Interviewer: The target is a DUF5606 domain-containing protein from Wocania, possibly just one domain of it: MGLDKVLAISGKPGLYKLIAQTRGGFVAESLIDNKRISVSVQQNVSVLSEIAIYTLTEEVPLRQVFTTIKDKEKGGQTSVKPKDSKDKLEEYFFDVLPDYDEDRVYASDIKKVLQWYNLLHQHNMLSLLDDENNEVKIHDEEE

The starting design is a 94-residue minibinder: SRMTFEQLLRRFIRLRREQVEIRREEEGYVSPRAERVLEELKEYYDVIKNLLAKYGGDPERAVREFMERYKGAPGEIDIVFKILEKLLRFYRRQ

Backbone model:
Amino acid sequence: MGLDKVLAISGKPGLYKLIAQTRGGFVAESLIDNKRISVSVQQNVSVLSEIAIYTLTEEVPLRQVFTTIKDKEKGGQTSVKPKDSKDKLEEYFFDVLPDYDEDRVYASDIKKVLQWYNLLHQHNMLSLLDDENNEVKIHDEEE
Amino acid sequence: SRMTFEQLLRRFIRLRREQVEIRREEEGYVSPRAERVLEELKEYYDVIKNLLAKYGGDPERAVREFMERYKGAPGEIDIVFKILEKLLRFYRRQ
């Protein structure tokens, strides 16, 4: 399971795991309360693996942003809280993605990124950030 | 604690280099623009450092002269200018 199975649903707090496809949509499970809901294809849903963050030169996948946070925090939660001031959020994000495009990425977007990262951490899902969907690097461990 | 503008620029270049390396490893590709901007920052680093020294570490005056001197230069100079302006804003807020 990777970030391709983790969803953000418009109008609903937190993140969801994709559980099953249905005829008119899918079943998703909330990371916040573990309750399952039926989601129609008509709702605005974002798959985390498809989200990218604007920078001055290129878009950077959210997975890569999360990996940078994970490395910075040594696998722990973020040292700045999502509810902290705009200045603290922006100062933190400079160390994460220094060339992020300030004209397109707002403090509210930074807050959301931190909230999502902390949810993944809280549920022991930071292993989903491994680069397994890029290449098969496990084969290099052959003895 | 608080970083000088020179230290902030060095930190930016290091962090950006690390991000470009991660992108290359994970995607197998990095945009030519991203690579060129990184190379231009490294090439201009000593010029900016000398301008900072000329103005006693005053990054406002150093960046202003840099931008005037290199206005219209080839490459990705406009993005380099945007990066320096971003660093000035961050420097002021420390």

Where do they meet?

Designer: Mainly along binder helices 1 and 4. They cover the target's helical F94 and the loop holding P98, D99 and E102, while helix 1 reaches on to R63, Q64 and T68. Binder helix 2 rests on target T57. Every structure and outcome here is computed, not measured.

Interviewer: Does binding get worse or better with F12T?

Designer: Much worse, the prediction says. Binder F12, on helix 1, lies against target F94, P98 and D99. Threonine is probably too small and polar to cover that patch, and no reliable pose emerges.

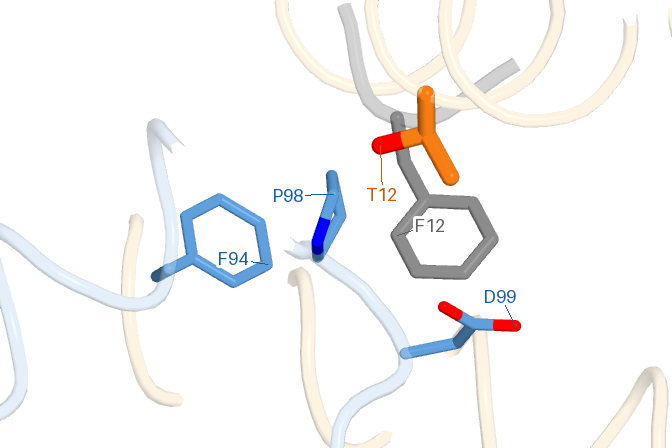
F12T beside target F94, P98 and D99, with the old side chain gray, the new one orange and target residues blue. Here and below, any dashes link polar atoms that lie close in one sampled model; the text counts only contacts that most of the models share.

Interviewer: I need something at least as good as the parent sequence, our best so far. Does K86Y clear that bar?

Designer: No, it is predicted to fall far short. Binder K86, on helix 4, hydrogen-bonds to the target backbone at P98 and Y100 and forms a salt bridge with E102. Tyrosine lacks the positive charge, and the candidate finds no convincing placement.

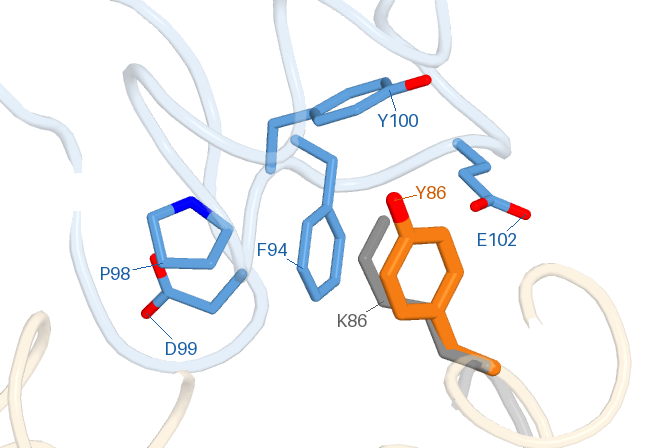
K86Y laid onto the parent's pose, near target P98, Y100 and E102.

Interviewer: What is the expected outcome of K86F?

Designer: Probably greatly diminished binding, again without a dependable pose. Phenylalanine offers neither a charge nor a hydrogen-bond donor to those target oxygens.

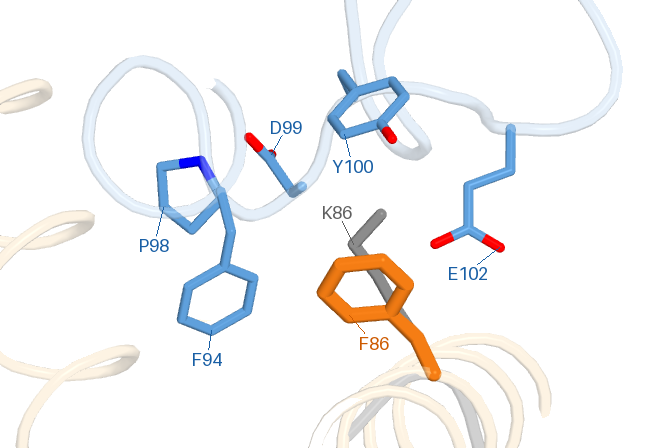
K86F laid onto the parent's pose, near target P98, Y100 and E102.

Interviewer: Where does Q19F land relative to the parent sequence?

Designer: Far below it in the prediction. Binder Q19, on helix 1, hydrogen-bonds to target T68. A ring cannot make that bond and may crowd the site, though the pose is too uncertain to tell.

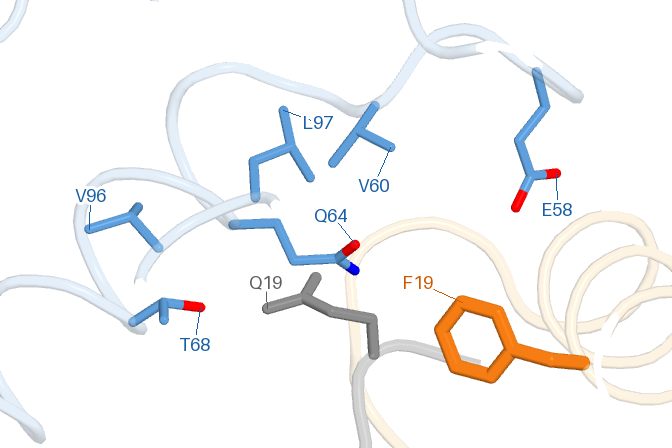
Q19F laid onto the parent's pose, near target Q64, T68 and V96.

Interviewer: Is binding worse or better with I22M?

Designer: Better, most likely, and this becomes the parent sequence. Binder I22, on helix 1, rests against target Q64. Methionine only grazes T68 and D71, and binder S31 loses its hydrogen bond to target E58, so the contacts leave the gain unexplained.

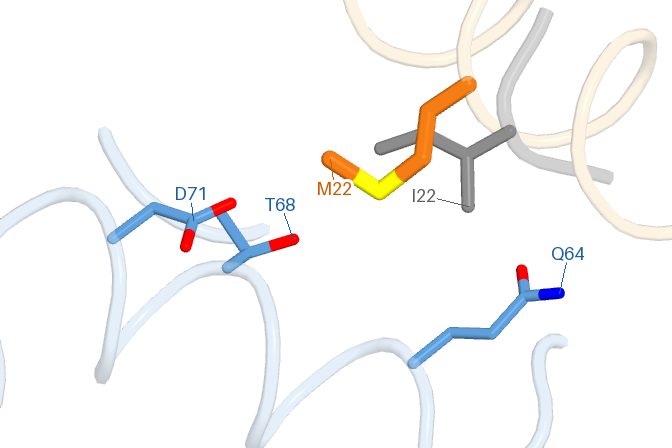
I22M with target Q64, T68 and D71.

Interviewer: Does F12Y at least match the new parent?

Designer: No, it is expected to fall well short. Tyrosine keeps target F94 and P98 but loses D99. Binder S31 and K86 gain hydrogen bonds, yet K86 gives up its salt bridge to target E102. The added hydroxyl may sit poorly in a largely nonpolar patch.

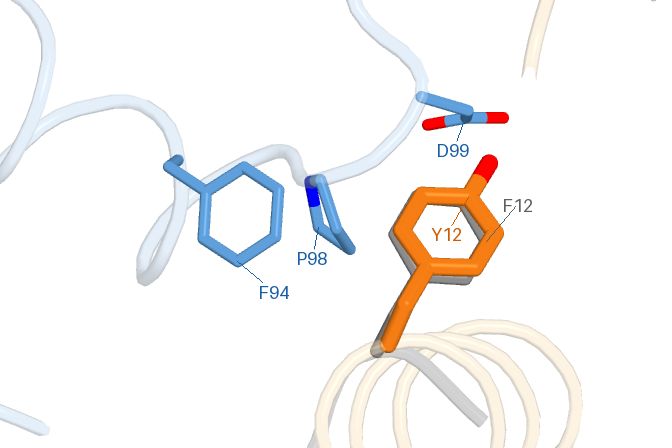
F12Y with target F94, P98 and D99.

Interviewer: What should we expect from R33K?

Designer: Probably unchanged binding, so the parent stays. Binder R33, on helix 2, leans on target T57, which lysine only brushes, while binder S31 regains its bond to target E58. The arginine seems replaceable.

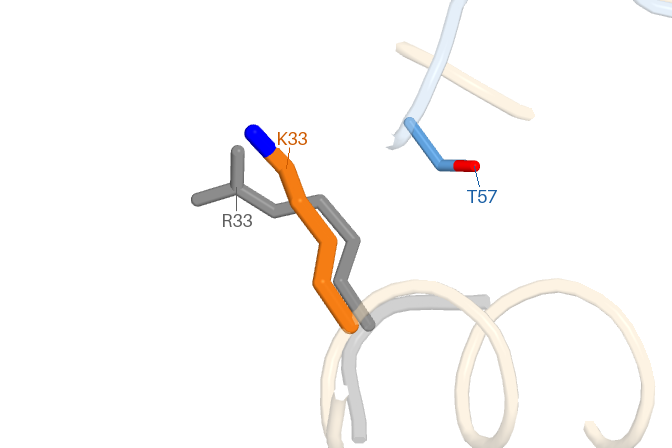
R33K next to target T57.

Interviewer: Where does E26R land?

Designer: Above the parent in the prediction, so it is carried forward. Binder E26, on helix 1, starts out paired with target R63, but in this parent it hardly reaches R63, Q64 or T67. Arginine puts a like charge near R63, which would normally repel. However, binder R23 gains a hydrogen bond to the target's E59 backbone, and extra positive charge may suit this acidic target overall.

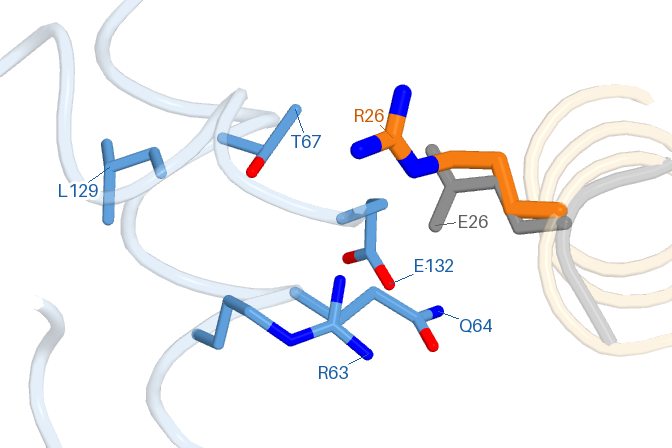
E26R near target R63, Q64 and T67.

Interviewer: Does M22R make binding worse or better?

Designer: Most likely neither, and methionine stays. In this parent it sits against target Q64, whereas arginine just skims T68 and D71. The position appears to accept long, flexible side chains, charged or not.

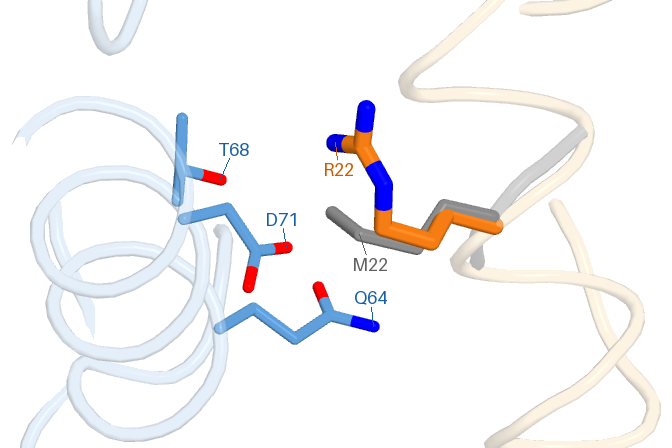
M22R with target Q64, T68 and D71.

Interviewer: Is L15R at least as good as the parent?

Designer: No, it is predicted to be far worse. Binder L15, on helix 1, covers target P98. Arginine keeps that contact and adds a salt bridge and a hydrogen bond to D95, while neighboring binder R16 trades P98 for a bond to T57. Presumably the new bonds cannot repay putting a charge beside the nonpolar patch.

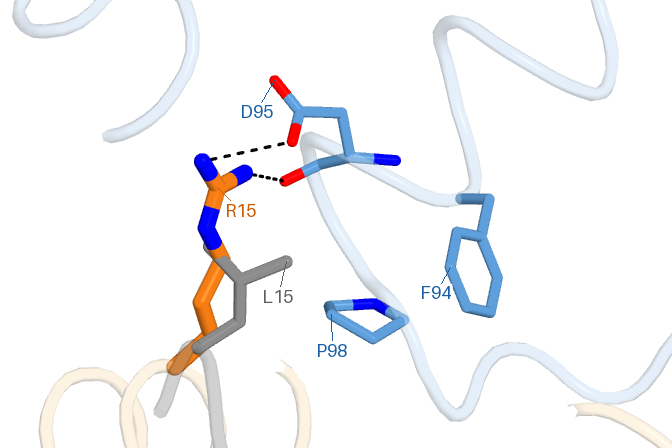
L15R with target F94, D95 and P98.

Interviewer: What is the expected outcome of F12Y, now that the parent carries E26R?

Designer: Probably diminished binding. This time tyrosine keeps all three target partners, F94, P98 and D99, though binder R16 shifts from P98 to T57. With the ring's contacts intact, the hydroxyl is again the suspect.

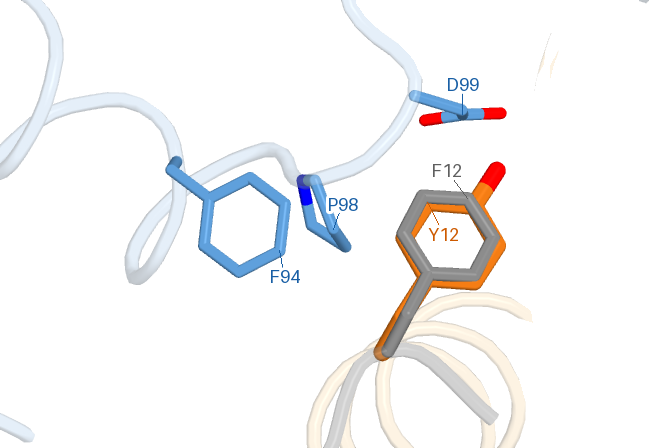
F12Y in the E26R background, with target F94, P98 and D99.

Interviewer: Where does R93Q fall?

Designer: Far below the parent, by prediction. Binder R93, on helix 4, forms a salt bridge with target E90. Neutral glutamine scarcely reaches D87 or E90, and binder R23, R33 and F90 each lose a contact too. That charge pair may steady the whole interface.

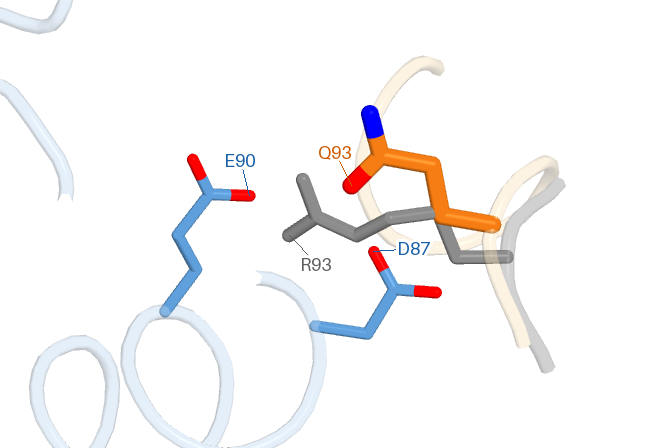
R93Q near target D87 and E90.

Interviewer: Is binding worse or better with K82L?

Designer: Worse, most likely. At this helix 4 position, lysine and leucine alike make only glancing contact with target L56, and binder S31 even gains a bond to target E58. The contacts do not explain the drop, though losing a positive charge might.

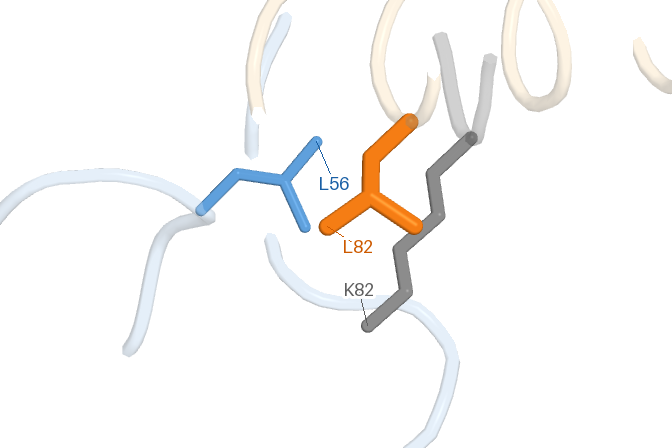
K82L next to target L56.

Interviewer: Does Q19L hold the parent's level?

Designer: No, it is predicted to fall short. Here binder Q19 hydrogen-bonds to the target's V96 backbone and touches P98. Leucine settles against Q64 and L97 instead, with a main-chain bond to Q64. As with phenylalanine, the missing polar tip is a plausible cause.

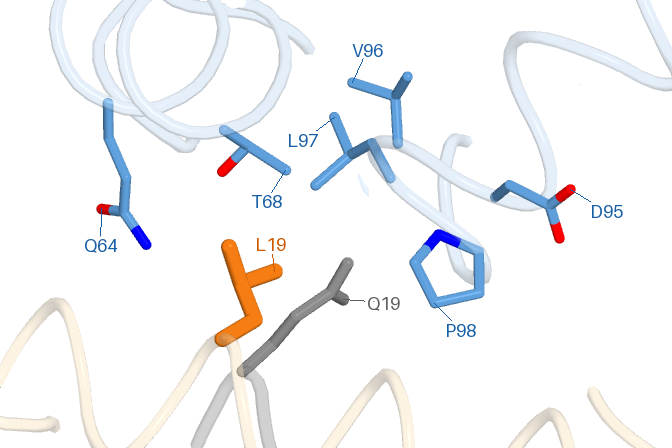
Q19L with target Q64, V96, L97 and P98.

Interviewer: What do you expect of E27Q?

Designer: Probably weaker binding. Binder E27, on helix 1, forms a salt bridge with target R63, while glutamine merely lies against Q64. Several other contacts rearrange, but the lost charge pair is the simplest explanation.

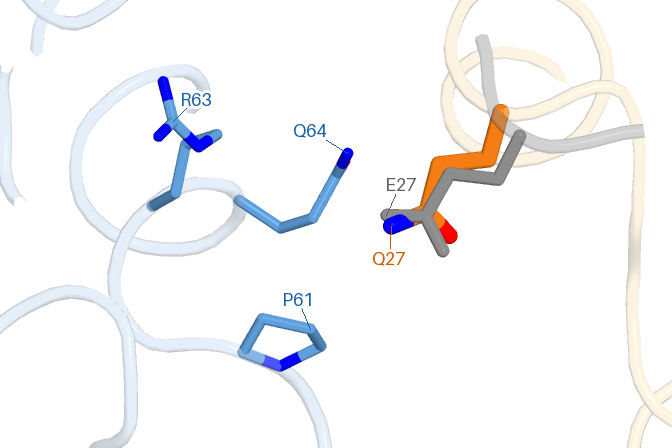
E27Q with target P61, R63 and Q64.

Interviewer: How does R23L compare with the parent?

Designer: On par in the prediction, so arginine stays. Binder R23, on helix 1, pairs with target E58, bonds to the E59 backbone and touches P61 and Q64. Leucine keeps the last two and gains a main-chain bond to Q64. Packing, along with new hydrogen bonds from binder R16 and Q19, may offset the lost charge.

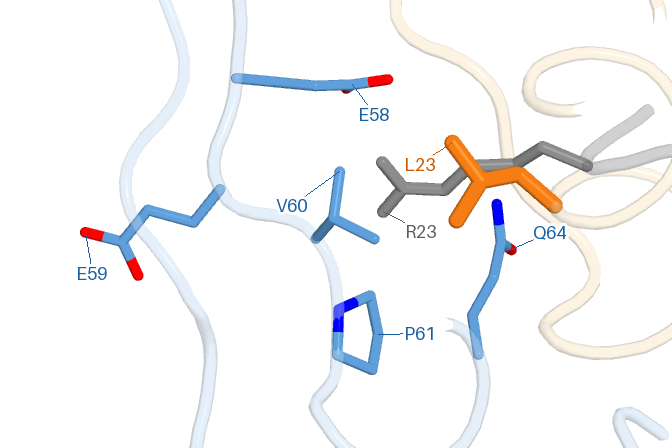
R23L with target E58, E59, P61 and Q64.

Interviewer: Does binding get worse or better with K86R?

Designer: Worse, most likely. Arginine preserves lysine's links to target Y100 and E102 and adds a hydrogen bond to the P98 backbone, so the contacts give no clear reason. With both aromatic substitutions also faring poorly, the site may want lysine's compact charged tip.

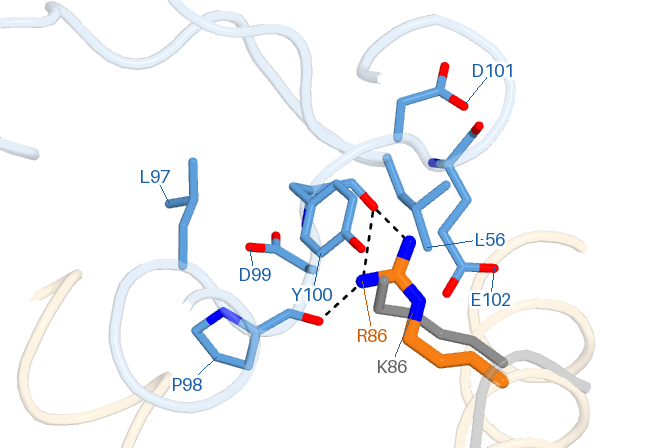
K86R with target P98, Y100 and E102.

Interviewer: Does R16F meet the parent's standard?

Designer: Yes, it is predicted to surpass it, and it is kept. Binder R16, on helix 1, touches target P98 and forms a salt bridge with D99. Phenylalanine simply lies against D99. Meanwhile binder R11 gains contact with target F94, and binder Q19 and M22 with target T68, although binder R23 and K86 each lose one. The ring may seat helix 1 more snugly.

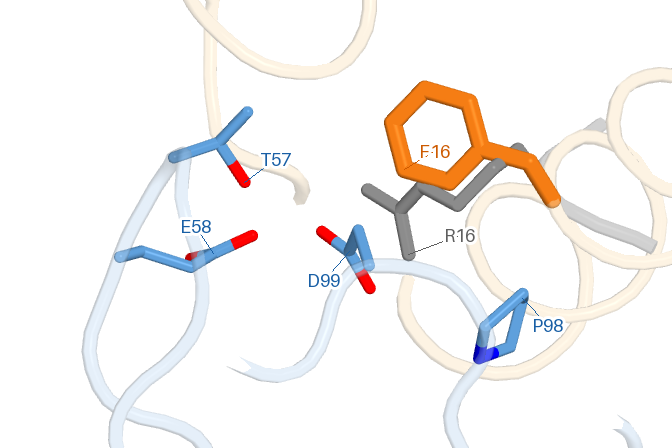
R16F with target T57, E58, P98 and D99.

Interviewer: Which design is best overall?

Designer: The one combining I22M, E26R and R16F, which has a confidently modelled interface and is predicted to bind far better than the start: SRMTFEQLLRRFIRLFREQVEMRREREGYVSPRAERVLEELKEYYDVIKNLLAKYGGDPERAVREFMERYKGAPGEIDIVFKILEKLLRFYRRQ

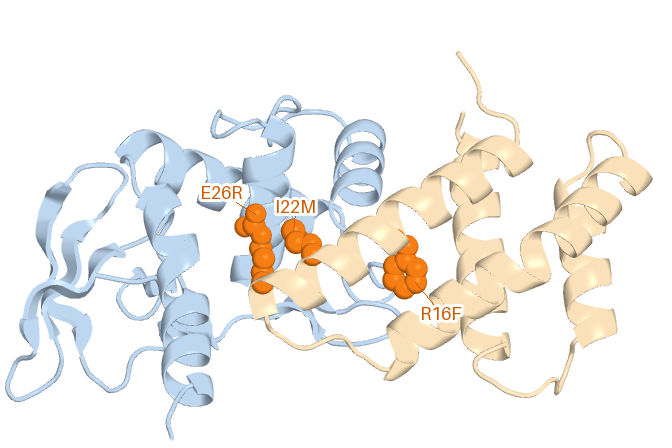
The final complex, with the target pale blue, the binder pale orange and the changed side chains as orange spheres.

Interviewer: What does this target want from a binder?

Designer: The predictions favor nonpolar cover over target F94 and P98, from binder F12 and L15, flanked by L8, L87 and F90, with phenylalanine at 16 against target D99. Around that core they favor specific polar partners: binder K86 for the target's loop backbone and E102, R93 for E90, E27 for R63, and Q19 for T68 and the V96 backbone. They also prefer positive charge at binder 26 and 82, and methionine or arginine at 22, while 23 and 33 tolerate the substitutions tried.

They argue against a smaller or hydroxyl-bearing side chain at binder 12, arginine at 15, nonpolar residues at 19, replacing K86, or neutralizing E27 or R93. Extra salt bridges and hydrogen bonds alone do not guarantee better predicted binding.